The target was a ribonuclease P protein component.

Target sequence: MVNSILETLKFPSVYRLRRRKEFNDTWNRGKKYHTDHFIVIILENKLGPTRLGITASRKVGGAVQRNRVKRLLREVFRTNYPVLKHPVDFSIIAKKGSTSLTYEEVQSEIKHLLTG

Starting minibinder sequence: SEKEREIERLLREIKEKQKEAADEEDKGNELKEDMAPLKKINKQFDKVDRIWAEIDELARQIVKIAKEMQ

All structures and outcomes here were computed; binding was never measured.

The first variant carried K32R+D56I. Binder Lys32 had rested against target Phe23 and Thr55, while Asp56 only grazed target Leu9, Pro12 and Ser13. In the prediction, the edits rendered the binder stickier toward the target, and this variant became the incumbent. Arg32 kept the packing and added a hydrogen bond to target Thr55, and Ile56 settled against target Leu9, Lys10 and Ser13. Either arginine's extra hydrogen-bond donors or a nonpolar side chain beside the leucine could have helped.

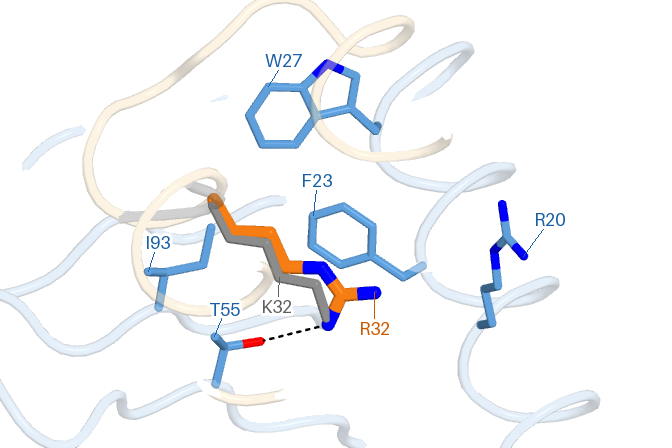
K32R is shown with target Phe23 and Thr55, the old side chain in gray, the new one in orange and target residues in blue. Here and below, any dashes link polar atoms that lie close in one sampled model; a bond that most other predictions lack is treated as absent in the text.

M35I+D46A+D49S changed the binder's loop residue Met35, which lay against target Trp27, Lys32, His34 and Ile39, and two second-helix aspartates that formed salt bridges with target Arg20. In this model, the edits appeared to leave the binder far worse at binding. No reliable bound arrangement emerged. Losing both charges at the arginine may have been costly, as may replacing flexible methionine with a shorter, branched side chain.

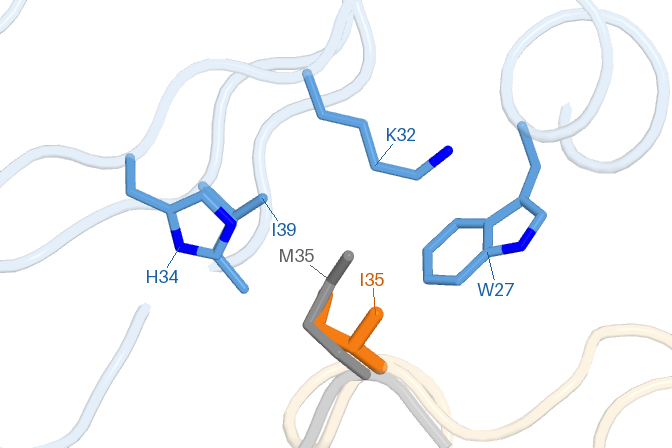
M35I is shown with target Trp27, Lys32, His34 and Ile39.

In D23N+D49Y+I62R, the replaced Asp23 had paired with target Arg58, Asp49 had contacted target Leu17 and Arg20, and Ile62 had brushed target Ile5. Against the incumbent, predicted binding put the variant at a large disadvantage. Asn23 hydrogen-bonded to target Arg58, Tyr49 retained only the packing on target Leu17, and Arg62 remained marginal. The loss of salt bridges to both arginines was a plausible cause.

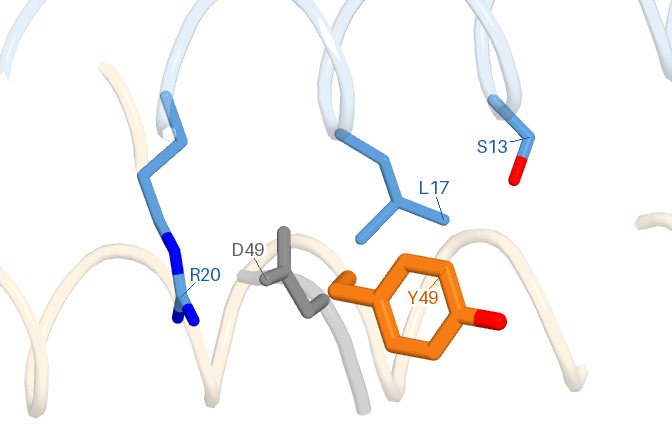
D49Y is shown with target Ser13, Leu17 and Arg20.

A36F+D46A+I62L altered Asp46, a partner of target Arg20, along with Ala36 and Ile62, which scarcely reached target Trp27 and Ile5, respectively. As modelled, the edits rendered the binder much less sticky than the incumbent. None of the new side chains made substantial contact, and binder Asn42 lost its hydrogen bonds to target Arg20. This suggested damage to the polar network around that arginine, although D46A was not tested alone.

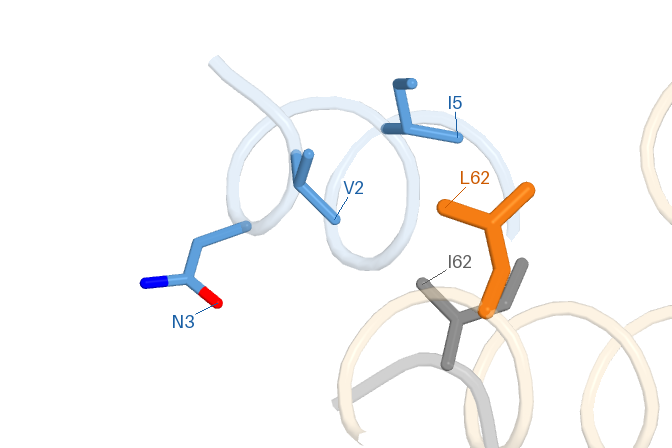
I62L is shown with target Val2, Asn3 and Ile5.

R32W+D46W put tryptophans in place of Arg32, which contacted target Phe23 and Thr55, and Asp46, which paired with target Arg20. In the model, the pair appeared to leave the binder much poorer at binding. The binder could not be placed with confidence. The rigid rings may have been hard to accommodate, and tryptophan could not supply the aspartate's charge.

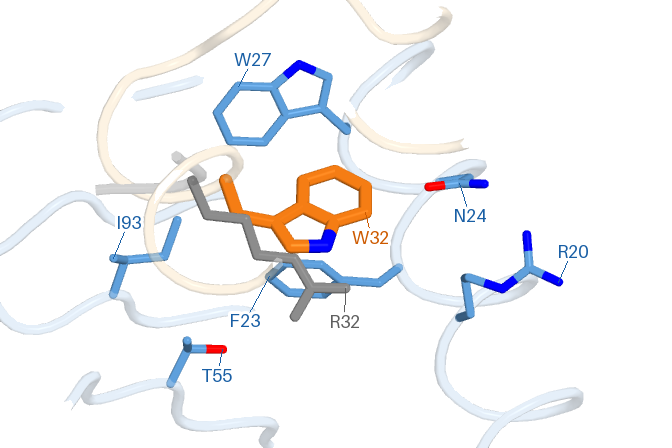
R32W is shown with target Phe23, Trp27 and Thr55.

N29Q+F45K+R60A spanned both binder helices: Asn29 had lain against target Thr55 and Ser57, Phe45 against target Arg20, and Arg60 against target Leu6. In predicted binding, the advantage went to the incumbent by a wide margin. No dependable contacts were available to explain this, though lysine beside target Arg20 could have introduced charge repulsion.

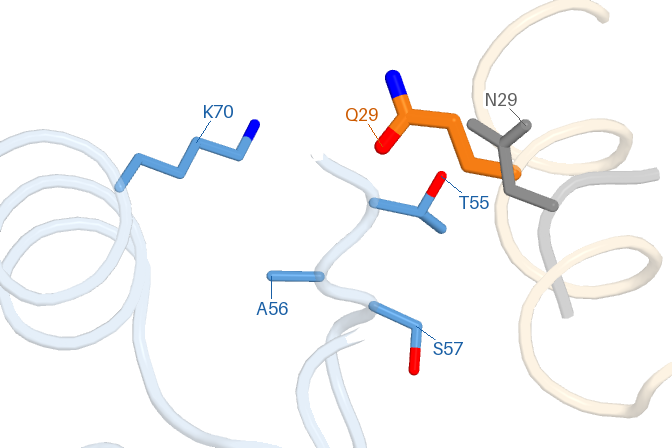
N29Q is shown with target Thr55, Ala56 and Ser57.

F45I+A59G edited the second helix, where Phe45 leaned on target Arg20 and Ala59 on target Leu6. The edits were predicted to render the binder far less sticky. Ile45 still met target Arg20 and also reached target Phe23, but Gly59 made little contact. Hydrogen bonds from binder Arg32 to target Thr55 and, through backbone, from binder Asn42 to target Arg20 disappeared. The branched isoleucine may have shifted the fit, or glycine may have loosened the helix.

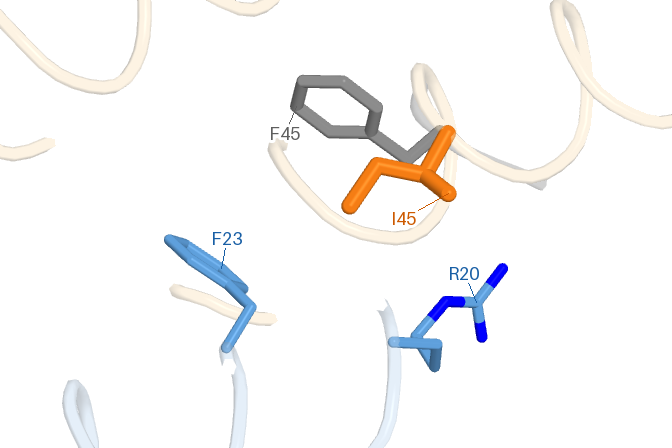
F45I is shown with target Arg20 and Phe23.

L38M+N42A replaced Leu38, which touched target Trp27, and Asn42, which hydrogen-bonded to target Arg20 and Asn24. In this model, the edits appeared to leave the binder far worse at binding. Met38 kept its predecessor's contact and added target Asn24, whereas Ala42 held no consistent contact, and the salt bridge from binder Asp46 to target Arg20 was lost. The added packing probably could not make up for the missing polar bonds.

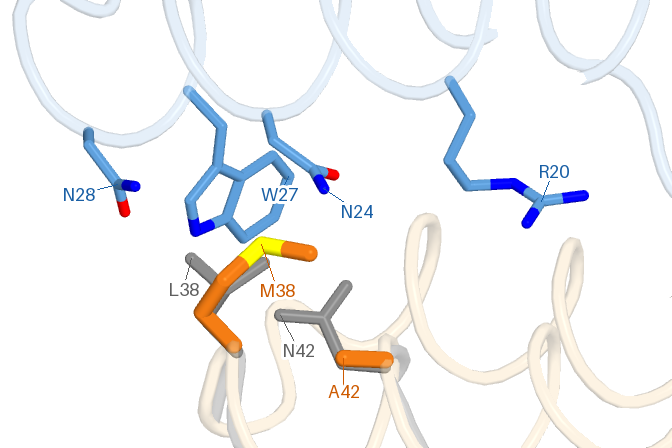
L38M+N42A is shown with target Arg20, Asn24, Trp27 and Asn28.

Q18L+R60E+V63E faced the target's N-terminal region, where Gln18 had skimmed target Leu9, Arg60 had met target Leu6, and Val63 had met target Asn3. Against the incumbent, the advantage in predicted binding went to the variant, and all three edits were carried forward. Leu18 packed against target Leu9 and both glutamates against target Leu6, while binder Ile55 and Ile56 gave up some contact. Better coverage of the two target leucines, partly by the glutamates' methylene groups, may have been responsible, but no single edit could be credited.

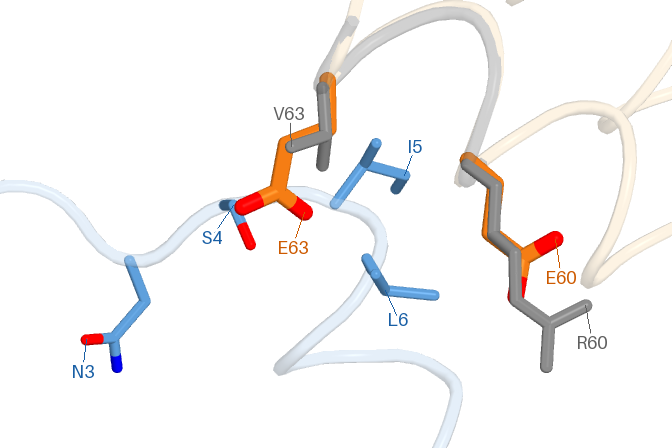
R60E+V63E is shown with target Asn3, Ser4, Ile5 and Leu6.

A22D+M35Y+D46H changed Ala22, at the fringe of target Arg58; Met35, nestled among target Trp27, Lys32, His34 and Ile39; and Asp46, paired with target Arg20. In the prediction, the edits rendered the binder much less sticky than the new incumbent. The complex was too uncertain to interpret. Tyrosine may have crowded the methionine's site, and a mostly neutral histidine would be a poor substitute for aspartate.

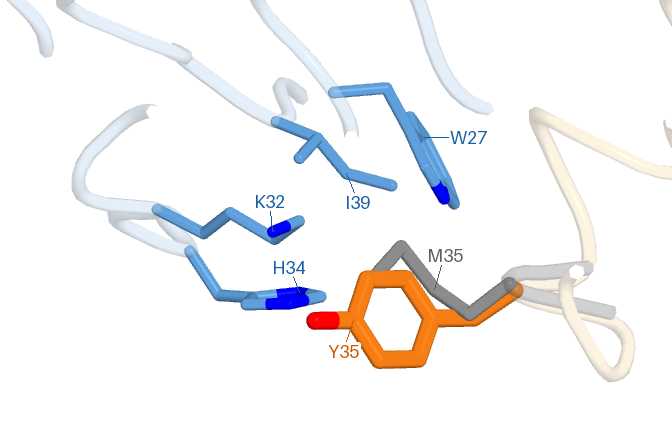
M35Y is shown with target Trp27, Lys32, His34 and Ile39.

In D26Y+I55S+A59N, the original Asp26 had packed along target Ser57 and Arg58 and hydrogen-bonded to the latter's backbone. Ile55 had grazed target Leu9, and Ala59 had sat against target Ile5 and Leu6. As modelled, the edits appeared to leave the binder far less able to bind. No trustworthy placement resulted. Possible causes included losing the backbone bond and bringing polar groups to a nonpolar patch.

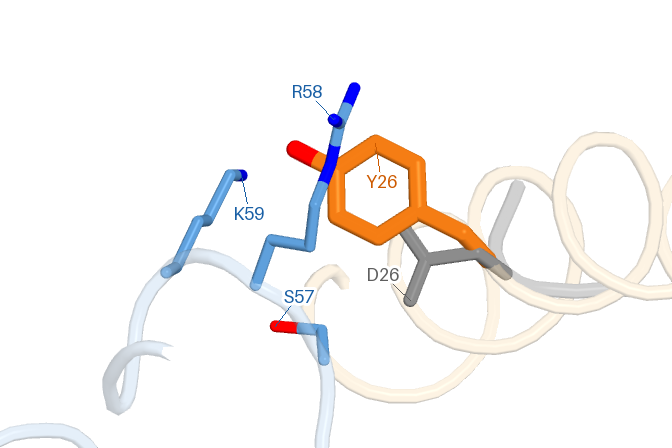
D26Y is shown with target Ser57, Arg58 and Lys59.

E30D+F45I+D49P altered Glu30, which lay along target Lys59, and Phe45 and Asp49, which both engaged target Arg20. Between variant and incumbent, predicted binding strongly favored the incumbent. The new contacts could not be resolved. Proline probably disturbed the second helix while removing a charge, and F45I had already appeared in another unfavorable combination.

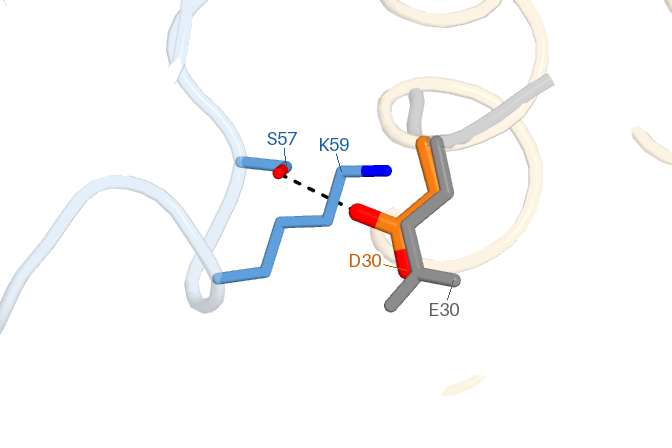
E30D is shown with target Ser57 and Lys59.

L18Q+R32K restored two starting residues, replacing Leu18 on target Leu9 and Arg32 on target Phe23 and Thr55. The edits were predicted to render the binder less sticky. Gln18 hardly reached the leucine, Lys32 kept its packing without the hydrogen bond to target Thr55, and binder Trp52 lost contact with target Pro12. This implied that at least one of Leu18 and Arg32 contributed, without showing which.

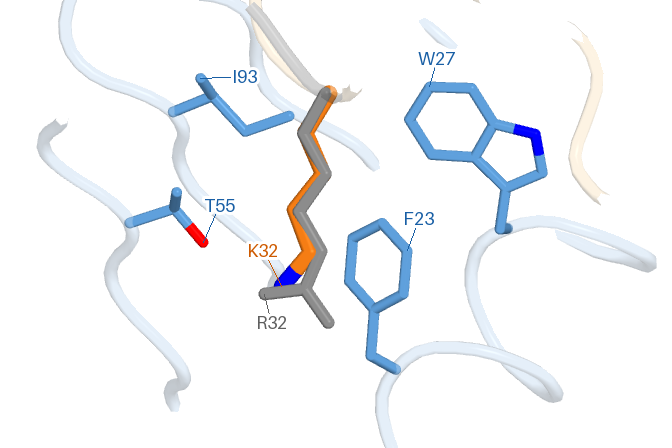
R32K is shown with target Phe23, Trp27, Thr55 and Ile93.

D26G+F45M+A59F replaced Asp26 at target Ser57 and Arg58, Phe45 at target Arg20, and Ala59 at target Ile5 and Leu6. In this model, the edits appeared to leave the binder much worse at binding. No convincing complex formed. Glycine removed a hydrogen-bonding side chain and may have destabilized the first helix, while phenylalanine may have been too large for the alanine's space.

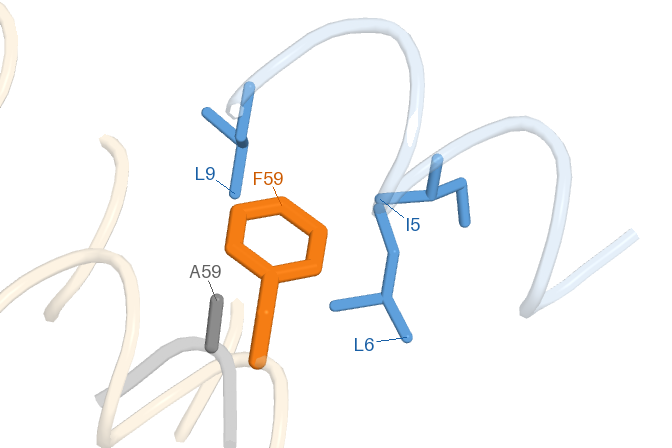
A59F is shown with target Ile5, Leu6 and Leu9.

N42Y+I62Y substituted tyrosines for Asn42, hydrogen-bonded to target Arg20 and Asn24, and Ile62, which now rested on target Ile5. The comparison of predicted binding gave the incumbent a large advantage. The variant's position on the target was uncertain. As with the earlier alanine at position 42, losing the compact amide's hydrogen bonds was a plausible cause, though neither edit was tested alone.

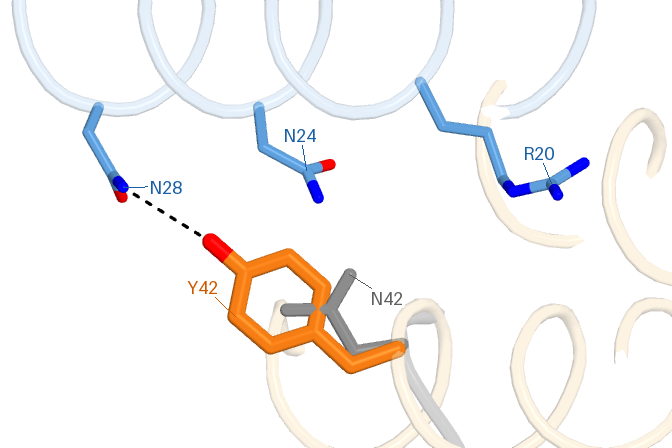
N42Y is shown with target Arg20, Asn24 and Asn28.

E30G+E60L exchanged the binder glutamates lying against target Lys59 and Leu6, respectively. In the prediction, the edits rendered the binder about as sticky as before, and the incumbent was kept. Leu60 maintained the contact with target Leu6. Gly30 made little contact, but binder Glu33 and Asp34 took up target Lys59, the latter through a salt bridge, which may have compensated.

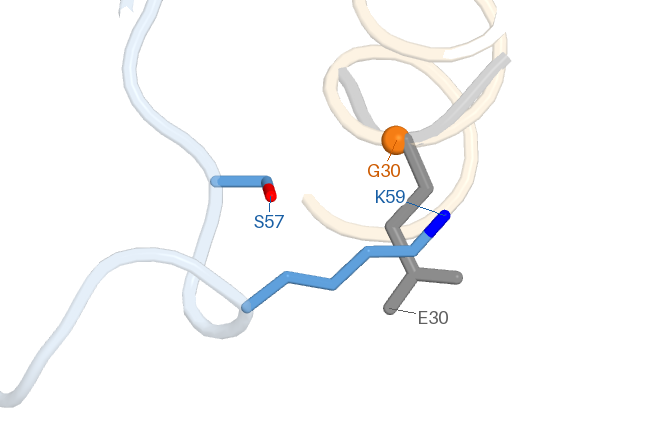
E30G is shown with target Ser57 and Lys59.

The best design overall carried Q18L+K32R+D56I+R60E+V63E. It was predicted to bind far better than the starting design, through a confidently modelled interface.

Final sequence: SEKEREIERLLREIKEKLKEAADEEDKGNELREDMAPLKKINKQFDKVDRIWAEIIELAEQIEKIAKEMQ

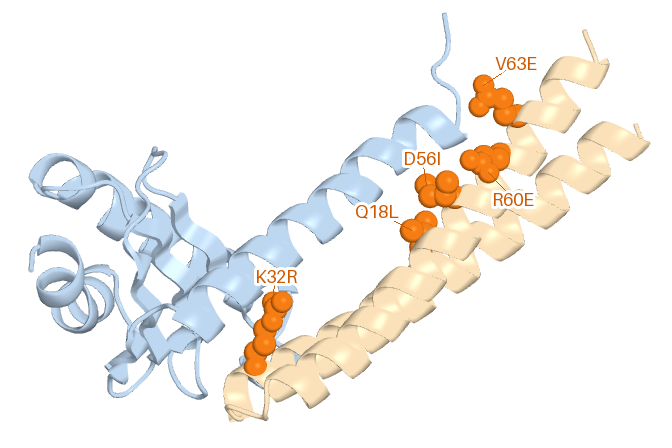
The final complex is shown with the target in pale blue, the binder in pale orange and side chains that differ from the start as orange spheres.

Taken together, the predictions favored a binder that surrounded target Arg20 with acidic side chains at positions 46 and 49, a hydrogen-bonding asparagine at 42 and phenylalanine at 45. On the first helix, they favored Asp23 and Asp26 at target Arg58, and Arg32 at target Phe23 and Thr55, with binder Asn29 and Glu33 meeting target Ser57. Flexible Met35 and aliphatic Leu38 and Ile41 covered target Trp27. Nonpolar Leu18, Trp52 and Ile56 covered target Leu9, and small Ala59 fitted against target Ile5 and Leu6. Binder positions 30 and 60 appeared more tolerant. Because every variant combined edits, these preferences remained inferences. The predictions disfavored combinations that stripped polar partners from target Arg20 or Arg58, put bulky aromatic rings at binder positions 26, 32, 35, 42 or 59, or introduced proline into the second helix.